Mutating an antibody Fv against an archaeal elongation factor

The target was archaeal elongation factor 1-beta: MPGKVAVIFQVYADAGKEEAVKKEIVEKLNPKGVQLEEVAFGIKIIKVMFINDDQAGTTDKEEAELRKISGVNEVEVIDESLL

The starting Fv, numbered sequentially along each chain, was: VH: QVQLVQSGAEVKKPGSSVKVSCKASGGIISRLTISWVRQAPGQGLEWMGWIRPFRDKPNYAQKFQGRVIITADESSNTAYMELNSLKSEDTAVYYCAKEHTRLEEEGGTYLIKTLDIWGQGTMVTVSS VL: DIVLTQTPLSLPVSLGDQASISCRSSQSVDDELGLNFLHWYLQKPGQSPKLLIYKISNLASGVPDRFSGSGSGTDFTLKISRVEAEDLGVYFCSQTDESGRYTFGAGTKLELK

Backbone model:
Amino acid sequence: MPGKVAVIFQVYADAGKEEAVKKEIVEKLNPKGVQLEEVAFGIKIIKVMFINDDQAGTTDKEEAELRKISGVNEVEVIDESLL
Amino acid sequence: QVQLVQSGAEVKKPGSSVKVSCKASGGIISRLTISWVRQAPGQGLEWMGWIRPFRDKPNYAQKFQGRVIITADESSNTAYMELNSLKSEDTAVYYCAKEHTRLEEEGGTYLIKTLDIWGQGTMVTVSS
Amino acid sequence: DIVLTQTPLSLPVSLGDQASISCRSSQSVDDELGLNFLHWYLQKPGQSPKLLIYKISNLASGVPDRFSGSGSGTDFTLKISRVEAEDLGVYFCSQTDESGRYTFGAGTKLELK
Repeated sequence: MPGKVAVIFQVYADAGKEEAVKKEIVEKLNPKGVQLEEVAFGIKIIKVMFINDDQAGTTDKEEAELRKISGVNEVEVIDESLL
Repeated sequence: QVQLVQSGAEVKKPGSSVKVSCKASGGIISRLTISWVRQAPGQGLEWMGWIRPFRDKPNYAQKFQGRVIITADESSNTAYMELNSLKSEDTAVYYCAKEHTRLEEEGGTYLIKTLDIWGQGTMVTVSS
Repeated sequence: DIVLTQTPLSLPVSLGDQASISCRSSQSVDDELGLNFLHWYLQKPGQSPKLLIYKISNLASGVPDRFSGSGSGTDFTLKISRVEAEDLGVYFCSQTDESGRYTFGAGTKLELK
């Protein structure tokens, strides 16, 4: 997909709220893909992929929107790649 | 099509530093993810780190953390790898390589990363 | 960190032989969201490595169809149906995580008997 950027976020939610946060991410932000992943005993993370236009600030805007979701503790960009 | 051309061979003494350049053509360096990979004589490939276009923050392999500095200069369209405190074990051919990222949606959603374009390599010899 | 184990380390052949090279990964390929896959590179004598096969079985541009890749989970295989002189060199498997970090196998040298 020339001229597009793939971005992957890692989202940490309050314990026990991971499914609700995942649902709200899907509904509010319509990402390309979302995965709930267990990384340690009872600790789950949410991986979120967006495909963006190659424009400055797009990733920062998505990060800000993710942080606004009730139950989100941390958001980290783990990949940002031109397609 | 992107091409990567590296600086010439270097002979260095232990304790010194080397800075290898990687000039891009057919593409703009600030829009490429560049990895650095080395190969000691008769040995395999060892990934050292990369620099990304959007974050401009390098990511280094743990083995090289604290000794390697990877940068990019848009005005000269050139990426650099600097390795400090050289030892004889650092004798190797050093390659720069461009990442290719492919989104594939058949059978799932896949983000596939490979090193598709490689520079010609730069021999760095560390000897007394 | 991912560890890739290649066998054999050296594979002597005659031209026209079939060749088979194995790679075992310490970390399984992730099929959901698809962020971590096994690839193959060929380094011919005196040359830089070149991408040969990506995502287990897809031939890179210009790679002849006598090459094939297969595997799943942690076990992967590269095959050459009929070895030609231009196929000689060192074959590396490689795996990339979702953060762009690369691991290479130790290599398999395909050489004439």

All structures and changes in binding described here came from computation, and none was observed in an experiment.

We began in CDR-H3 with heavy T101N+L103W. T101 lay against target S81 and L83, and L103 against target I51 and L83. The mutant was predicted to bind much more weakly. N101 hydrogen-bonded to the backbone of target L82, and W103 added target K32 to the leucine's partners. The contacts offered no clear explanation, although tryptophan may have been too bulky.

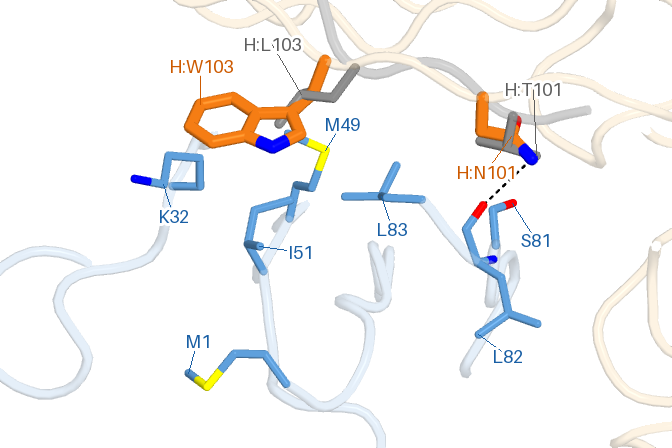
Heavy T101N+L103W is shown near target I51, S81 and L83, with old side chains gray, new ones orange and target residues blue. Throughout, dashed lines are the polar contacts of just the one model drawn; the discussion ignores those that don't recur across predictions.

Next came heavy E106D + light E98Q. Heavy E106 had no stable partner, while light E98, in CDR-L3, formed a salt bridge with target K47. Predicted affinity was essentially unchanged, and we kept the parent. D106 stayed free and Q98 hydrogen-bonded to K47, suggesting that a neutral polar group could serve this lysine.

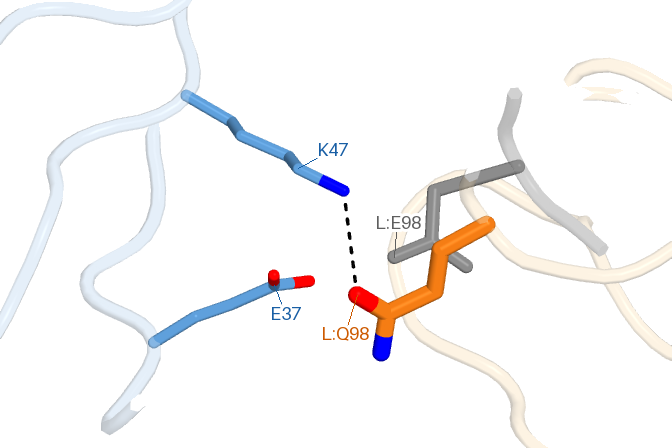
Light E98Q is shown by target E37 and K47, with the parent laid onto the mutant's pose.

In heavy T109P + light D30N, the CDR-H3 threonine rested on target M49, and the CDR-L1 aspartate made no lasting contact. This pair was computed to be favorable and became the parent. P109 touched target K32 as well as M49, while N30 remained unengaged. Proline may have stiffened the loop, or losing a negative charge may have helped against an acidic target; the two were not tested separately.

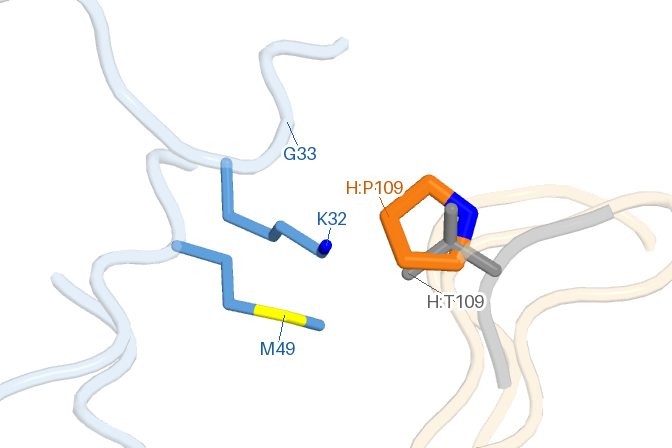
Heavy T109P is shown by target K32, G33 and M49.

Heavy R52N+P109K+K113T replaced that proline and two basic residues. R52, in CDR-H2, hydrogen-bonded to the backbone of target I78, and K113, in CDR-H3, made a salt bridge with target D79 and a hydrogen bond to S81. The mutant underperformed badly in silico. It could not be placed reliably on the target, so no single mutation could be blamed, though losing both positive charges along this strand was a plausible cause.

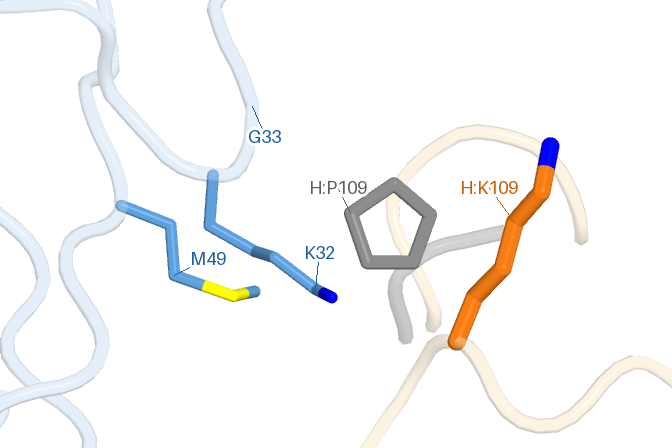
Heavy P109K is shown by target K32, G33 and M49, with the mutant laid onto the parent's pose.

Heavy R31M altered a CDR-H1 arginine that paired with target D54 and leaned on target L82. It was predicted to weaken binding. Methionine kept the L82 contact but could not form the salt bridge, which suggested that the charge mattered beyond the packing.

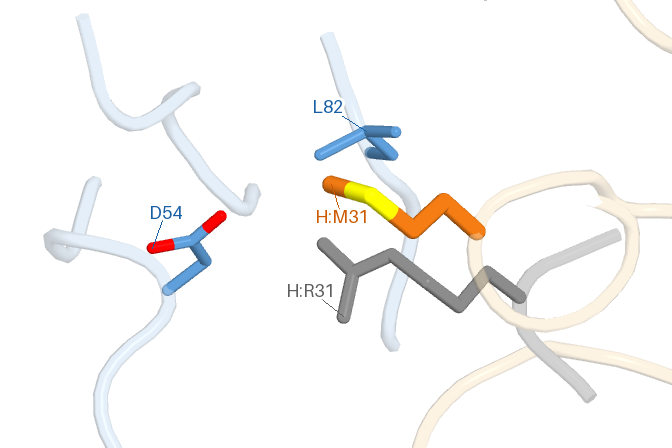
Heavy R31M is shown by target D54 and L82.

Heavy R31I + light E32R changed the same arginine, along with a CDR-L1 glutamate that touched target Q35 and sat close to the like charge of target E37. Predicted affinity decreased. I31 retained only L82, and R32 lay against Q35 and E37 without forming a salt bridge. Any relief of repulsion apparently failed to make up for losing the link to D54.

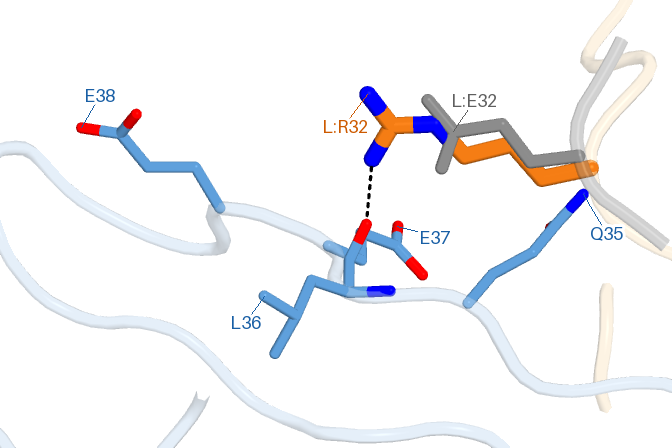
Light E32R is shown by target Q35 and E37.

We then tried heavy H100N + light E98Q+S99R. Heavy H100 and light S99 had no persistent contacts, and light E98 by now only grazed target K47. The mutant was predicted to bind more tightly, and all three mutations were carried forward. N100 stayed free, Q98 hydrogen-bonded to K47, and R99 formed a salt bridge with target E76 while lying against I78. Arginine's long stem and charged tip suited those neighbors, making it the likeliest contributor, though it was never tested alone.

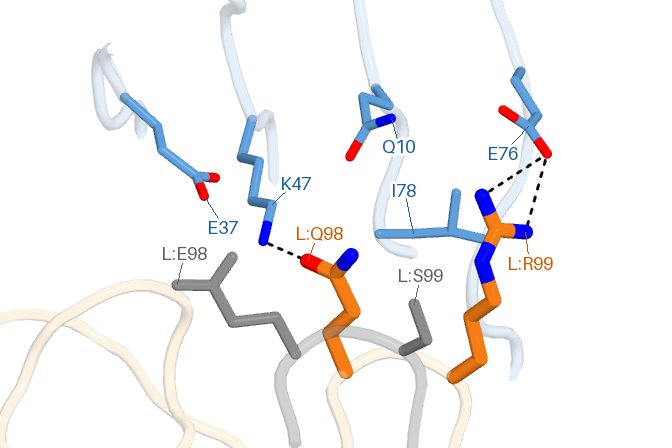
Light E98Q+S99R is shown by target K47, E76 and I78.

In the new parent, heavy R52 made a salt bridge with target D79, hydrogen-bonded to the E80 backbone and touched S81. We replaced it in heavy R52Y, which was computed to be unfavorable. Tyrosine settled against target E80 and L82 but made neither polar link. An aromatic ring seemed a poor substitute for a positive charge on this acidic stretch.

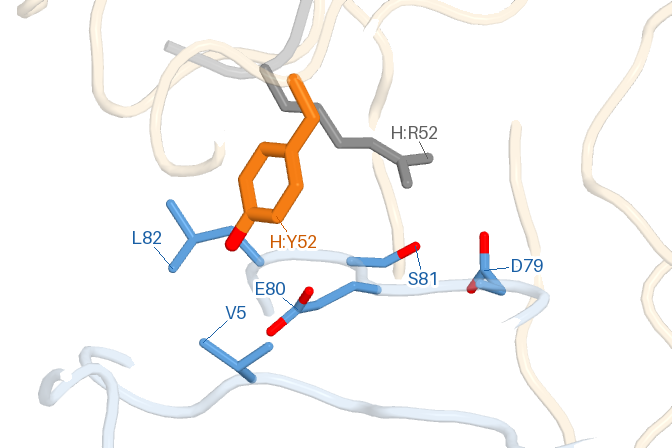
Heavy R52Y is shown by target D79, E80, S81 and L82.

Heavy R31I+T101E + light L33G involved three loops. R31 held target D54 and L82, T101 touched target S81 and L83, and L33, in CDR-L1, met target E37. Predicted affinity fell sharply, and no dependable pose emerged. Beyond the loss of arginine, a glutamate near the target's acidic C-terminal end or a flexible glycine could have added to the cost.

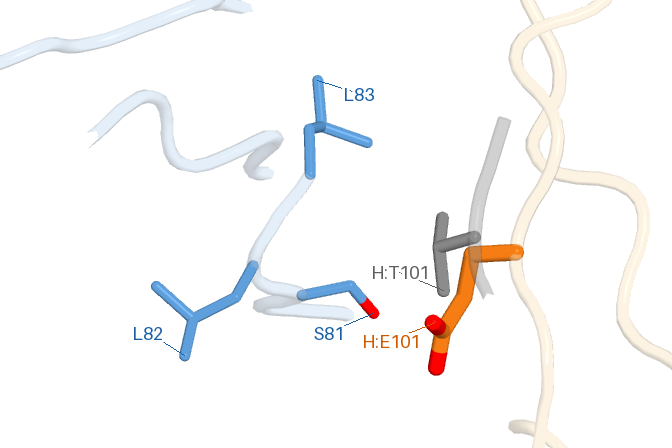
Heavy T101E is shown by target S81, L82 and L83.

Heavy T101S simply removed a methyl group from the threonine beside target S81 and L83. It outperformed the parent in silico and took its place. Serine only brushed target S81, L82 and L83, so added contact did not explain the gain. Perhaps threonine's branch had crowded this spot.

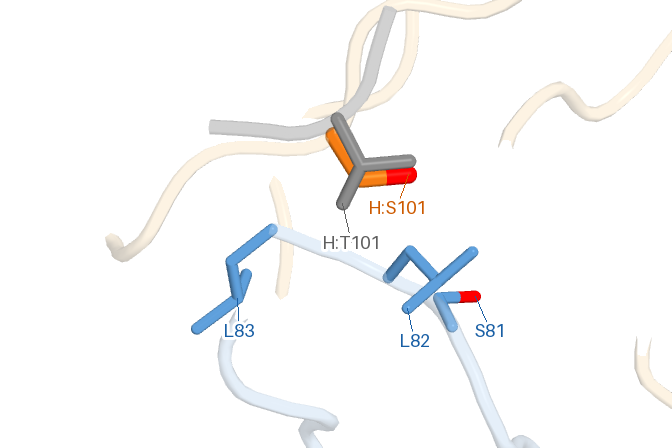
Heavy T101S is shown by target S81, L82 and L83.

Heavy S101Y put an aromatic ring in place of that lightly touching serine. The mutation was predicted to weaken binding greatly. Y101 hydrogen-bonded to target D79 and S81, but the pose shifted, and heavy R52 lost its hydrogen bonds to target E80 and S81. The ring probably needed more room than the original arrangement allowed.

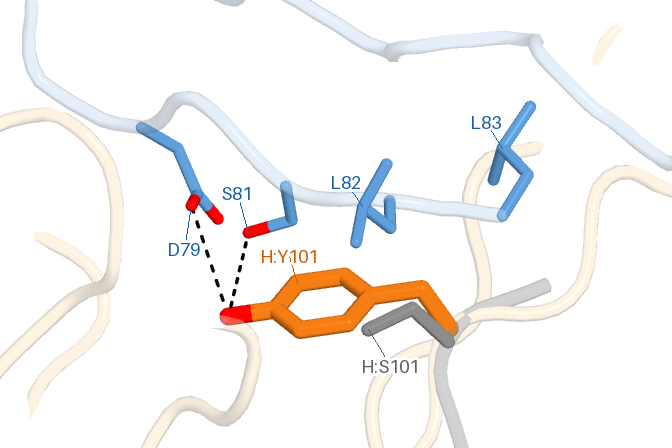
Heavy S101Y is shown by target D79, S81, L82 and L83.

In heavy R31N+Y110D + light Q98F, each original residue had a polar partner on the target: D54 for R31, K47 for Q98, and E37 for the CDR-H3 residue Y110, which also lay against Q35. The combination was computed to be strongly unfavorable. N31 scarcely reached target L82, D110 lost contact, and F98 touched K47 without a hydrogen bond. Giving up those polar links together probably explained the drop.

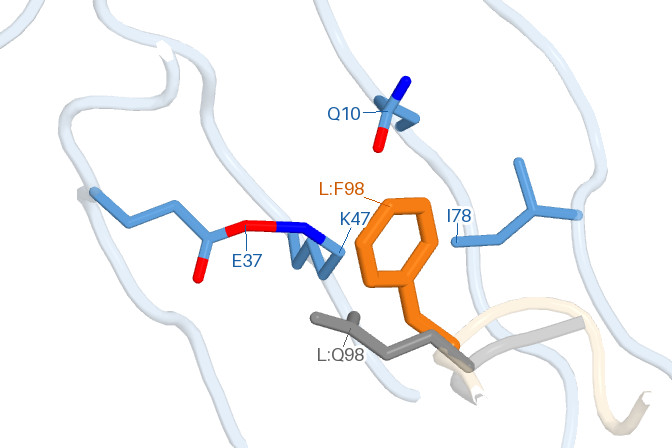
Light Q98F is shown by target Q10, E37, K47 and I78.

Light L33H+L35A replaced two CDR-L1 leucines, the first resting on target Q35 and the second just reaching target E37. The mutant performed about as well as the parent in silico and was not adopted. Neither new residue held a contact, so these leucines seemed to contribute little at this stage.

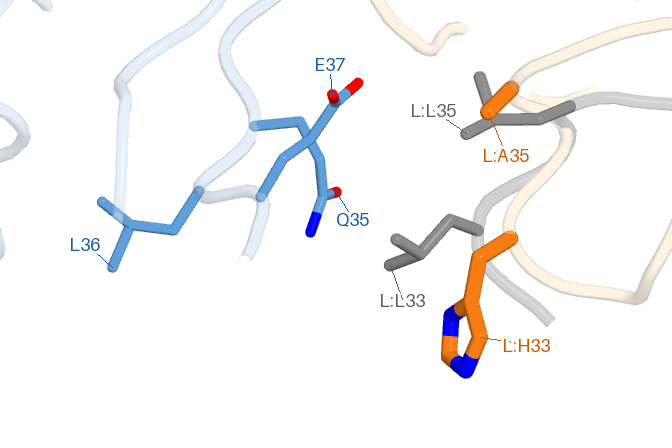
Light L33H+L35A is shown by target Q35, L36 and E37.

Heavy S101N returned to the serine that skimmed target S81, L82 and L83. The mutation was computed to be roughly neutral, and serine stayed. N101 hydrogen-bonded to the backbone of target L82, as it had in the first mutant. Its tolerance here pointed to heavy L103W as the likelier problem there, although the parents differed.

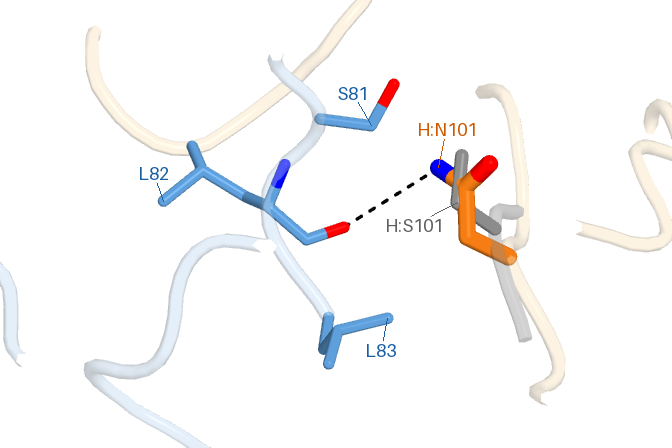
Heavy S101N is shown by target S81, L82 and L83.

Heavy R31K+K113G + light L33M changed the arginine paired with target D54, the lysine bonded to target D79 and S81, and the leucine on target Q35. This mutant was predicted to bind far more weakly, and its position on the target was uncertain. Since R31K preserved charge and light position 33 had tolerated histidine, suspicion fell on K113G, without proof.

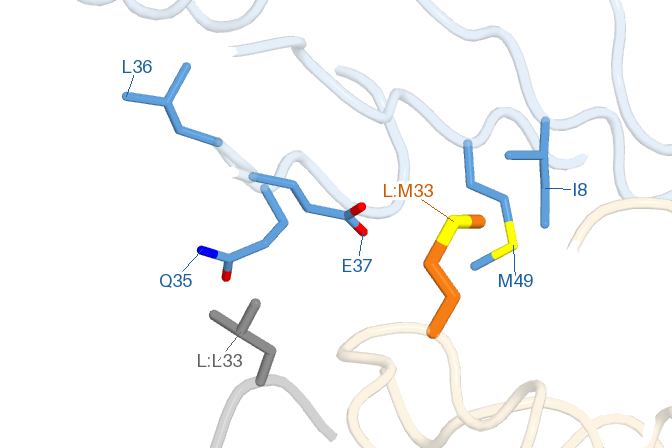
Light L33M is shown by target Q35, E37 and M49, with the mutant laid onto the parent's pose.

Heavy F54L+R102F+Y110S spanned CDR-H2 and CDR-H3. F54 covered target V5 and L82, R102 had slight contact with target L83, and Y110 engaged target Q35 and E37. The mutant underperformed in silico. L54 kept its hydrophobic partners and added target E80, F102 still only grazed L83, and S110 lost contact as the pose shifted. Losing the tyrosine may have mattered most, as heavy P109 also left target G33 and V34, just as it had in the mutant containing Y110D.

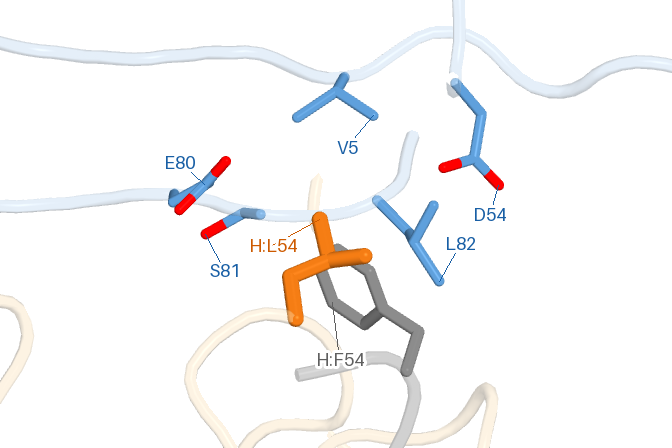
Heavy F54L is shown by target V5, E80 and L82.

The best design overall carried heavy H100N+T101S+T109P and light D30N+E98Q+S99R. It had a confidently modelled interface and was predicted to bind much more tightly than the starting Fv.

Its sequence was: VH: QVQLVQSGAEVKKPGSSVKVSCKASGGIISRLTISWVRQAPGQGLEWMGWIRPFRDKPNYAQKFQGRVIITADESSNTAYMELNSLKSEDTAVYYCAKENSRLEEEGGPYLIKTLDIWGQGTMVTVSS VL: DIVLTQTPLSLPVSLGDQASISCRSSQSVNDELGLNFLHWYLQKPGQSPKLLIYKISNLASGVPDRFSGSGSGTDFTLKISRVEAEDLGVYFCSQTDQRGRYTFGAGTKLELK

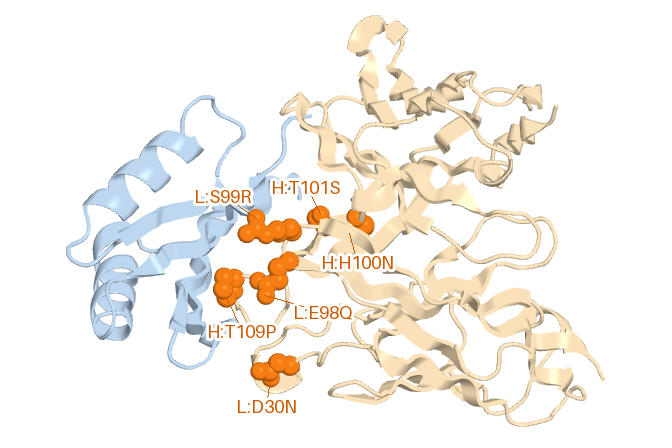
The whole final complex is shown with the target pale blue, the binder pale orange and the mutated side chains as orange spheres.

So what did this target want? The predictions favored positive side chains facing its acidic residues: heavy R31 at target D54, heavy R52 and K113 at D79, heavy R55 at E80, and light R99 at E76. Single mutations supported R31 and R52; the others rested on contacts or combined changes.

The favored design also laid nonpolar side chains on the target's sheet and C-terminal end. Heavy F54 covered target V5 and L82, heavy L103 met M49 and L83, heavy L111 met A6, I8 and M49, and heavy P109 spanned G33 to Q35 and K47 to M49. Neutral hydrogen-bonding groups completed the interface, with heavy Y110 at target E37 and light Q98 at K47.

At heavy 101, the predictions favored a compact polar residue, serine or asparagine, while the light CDR-L1 leucines appeared replaceable. They argued against removing the charge at heavy 31 or 52 and against tyrosine at heavy 101. More tentatively, they disfavored tryptophan at heavy 103 and giving up heavy Y110 or K113.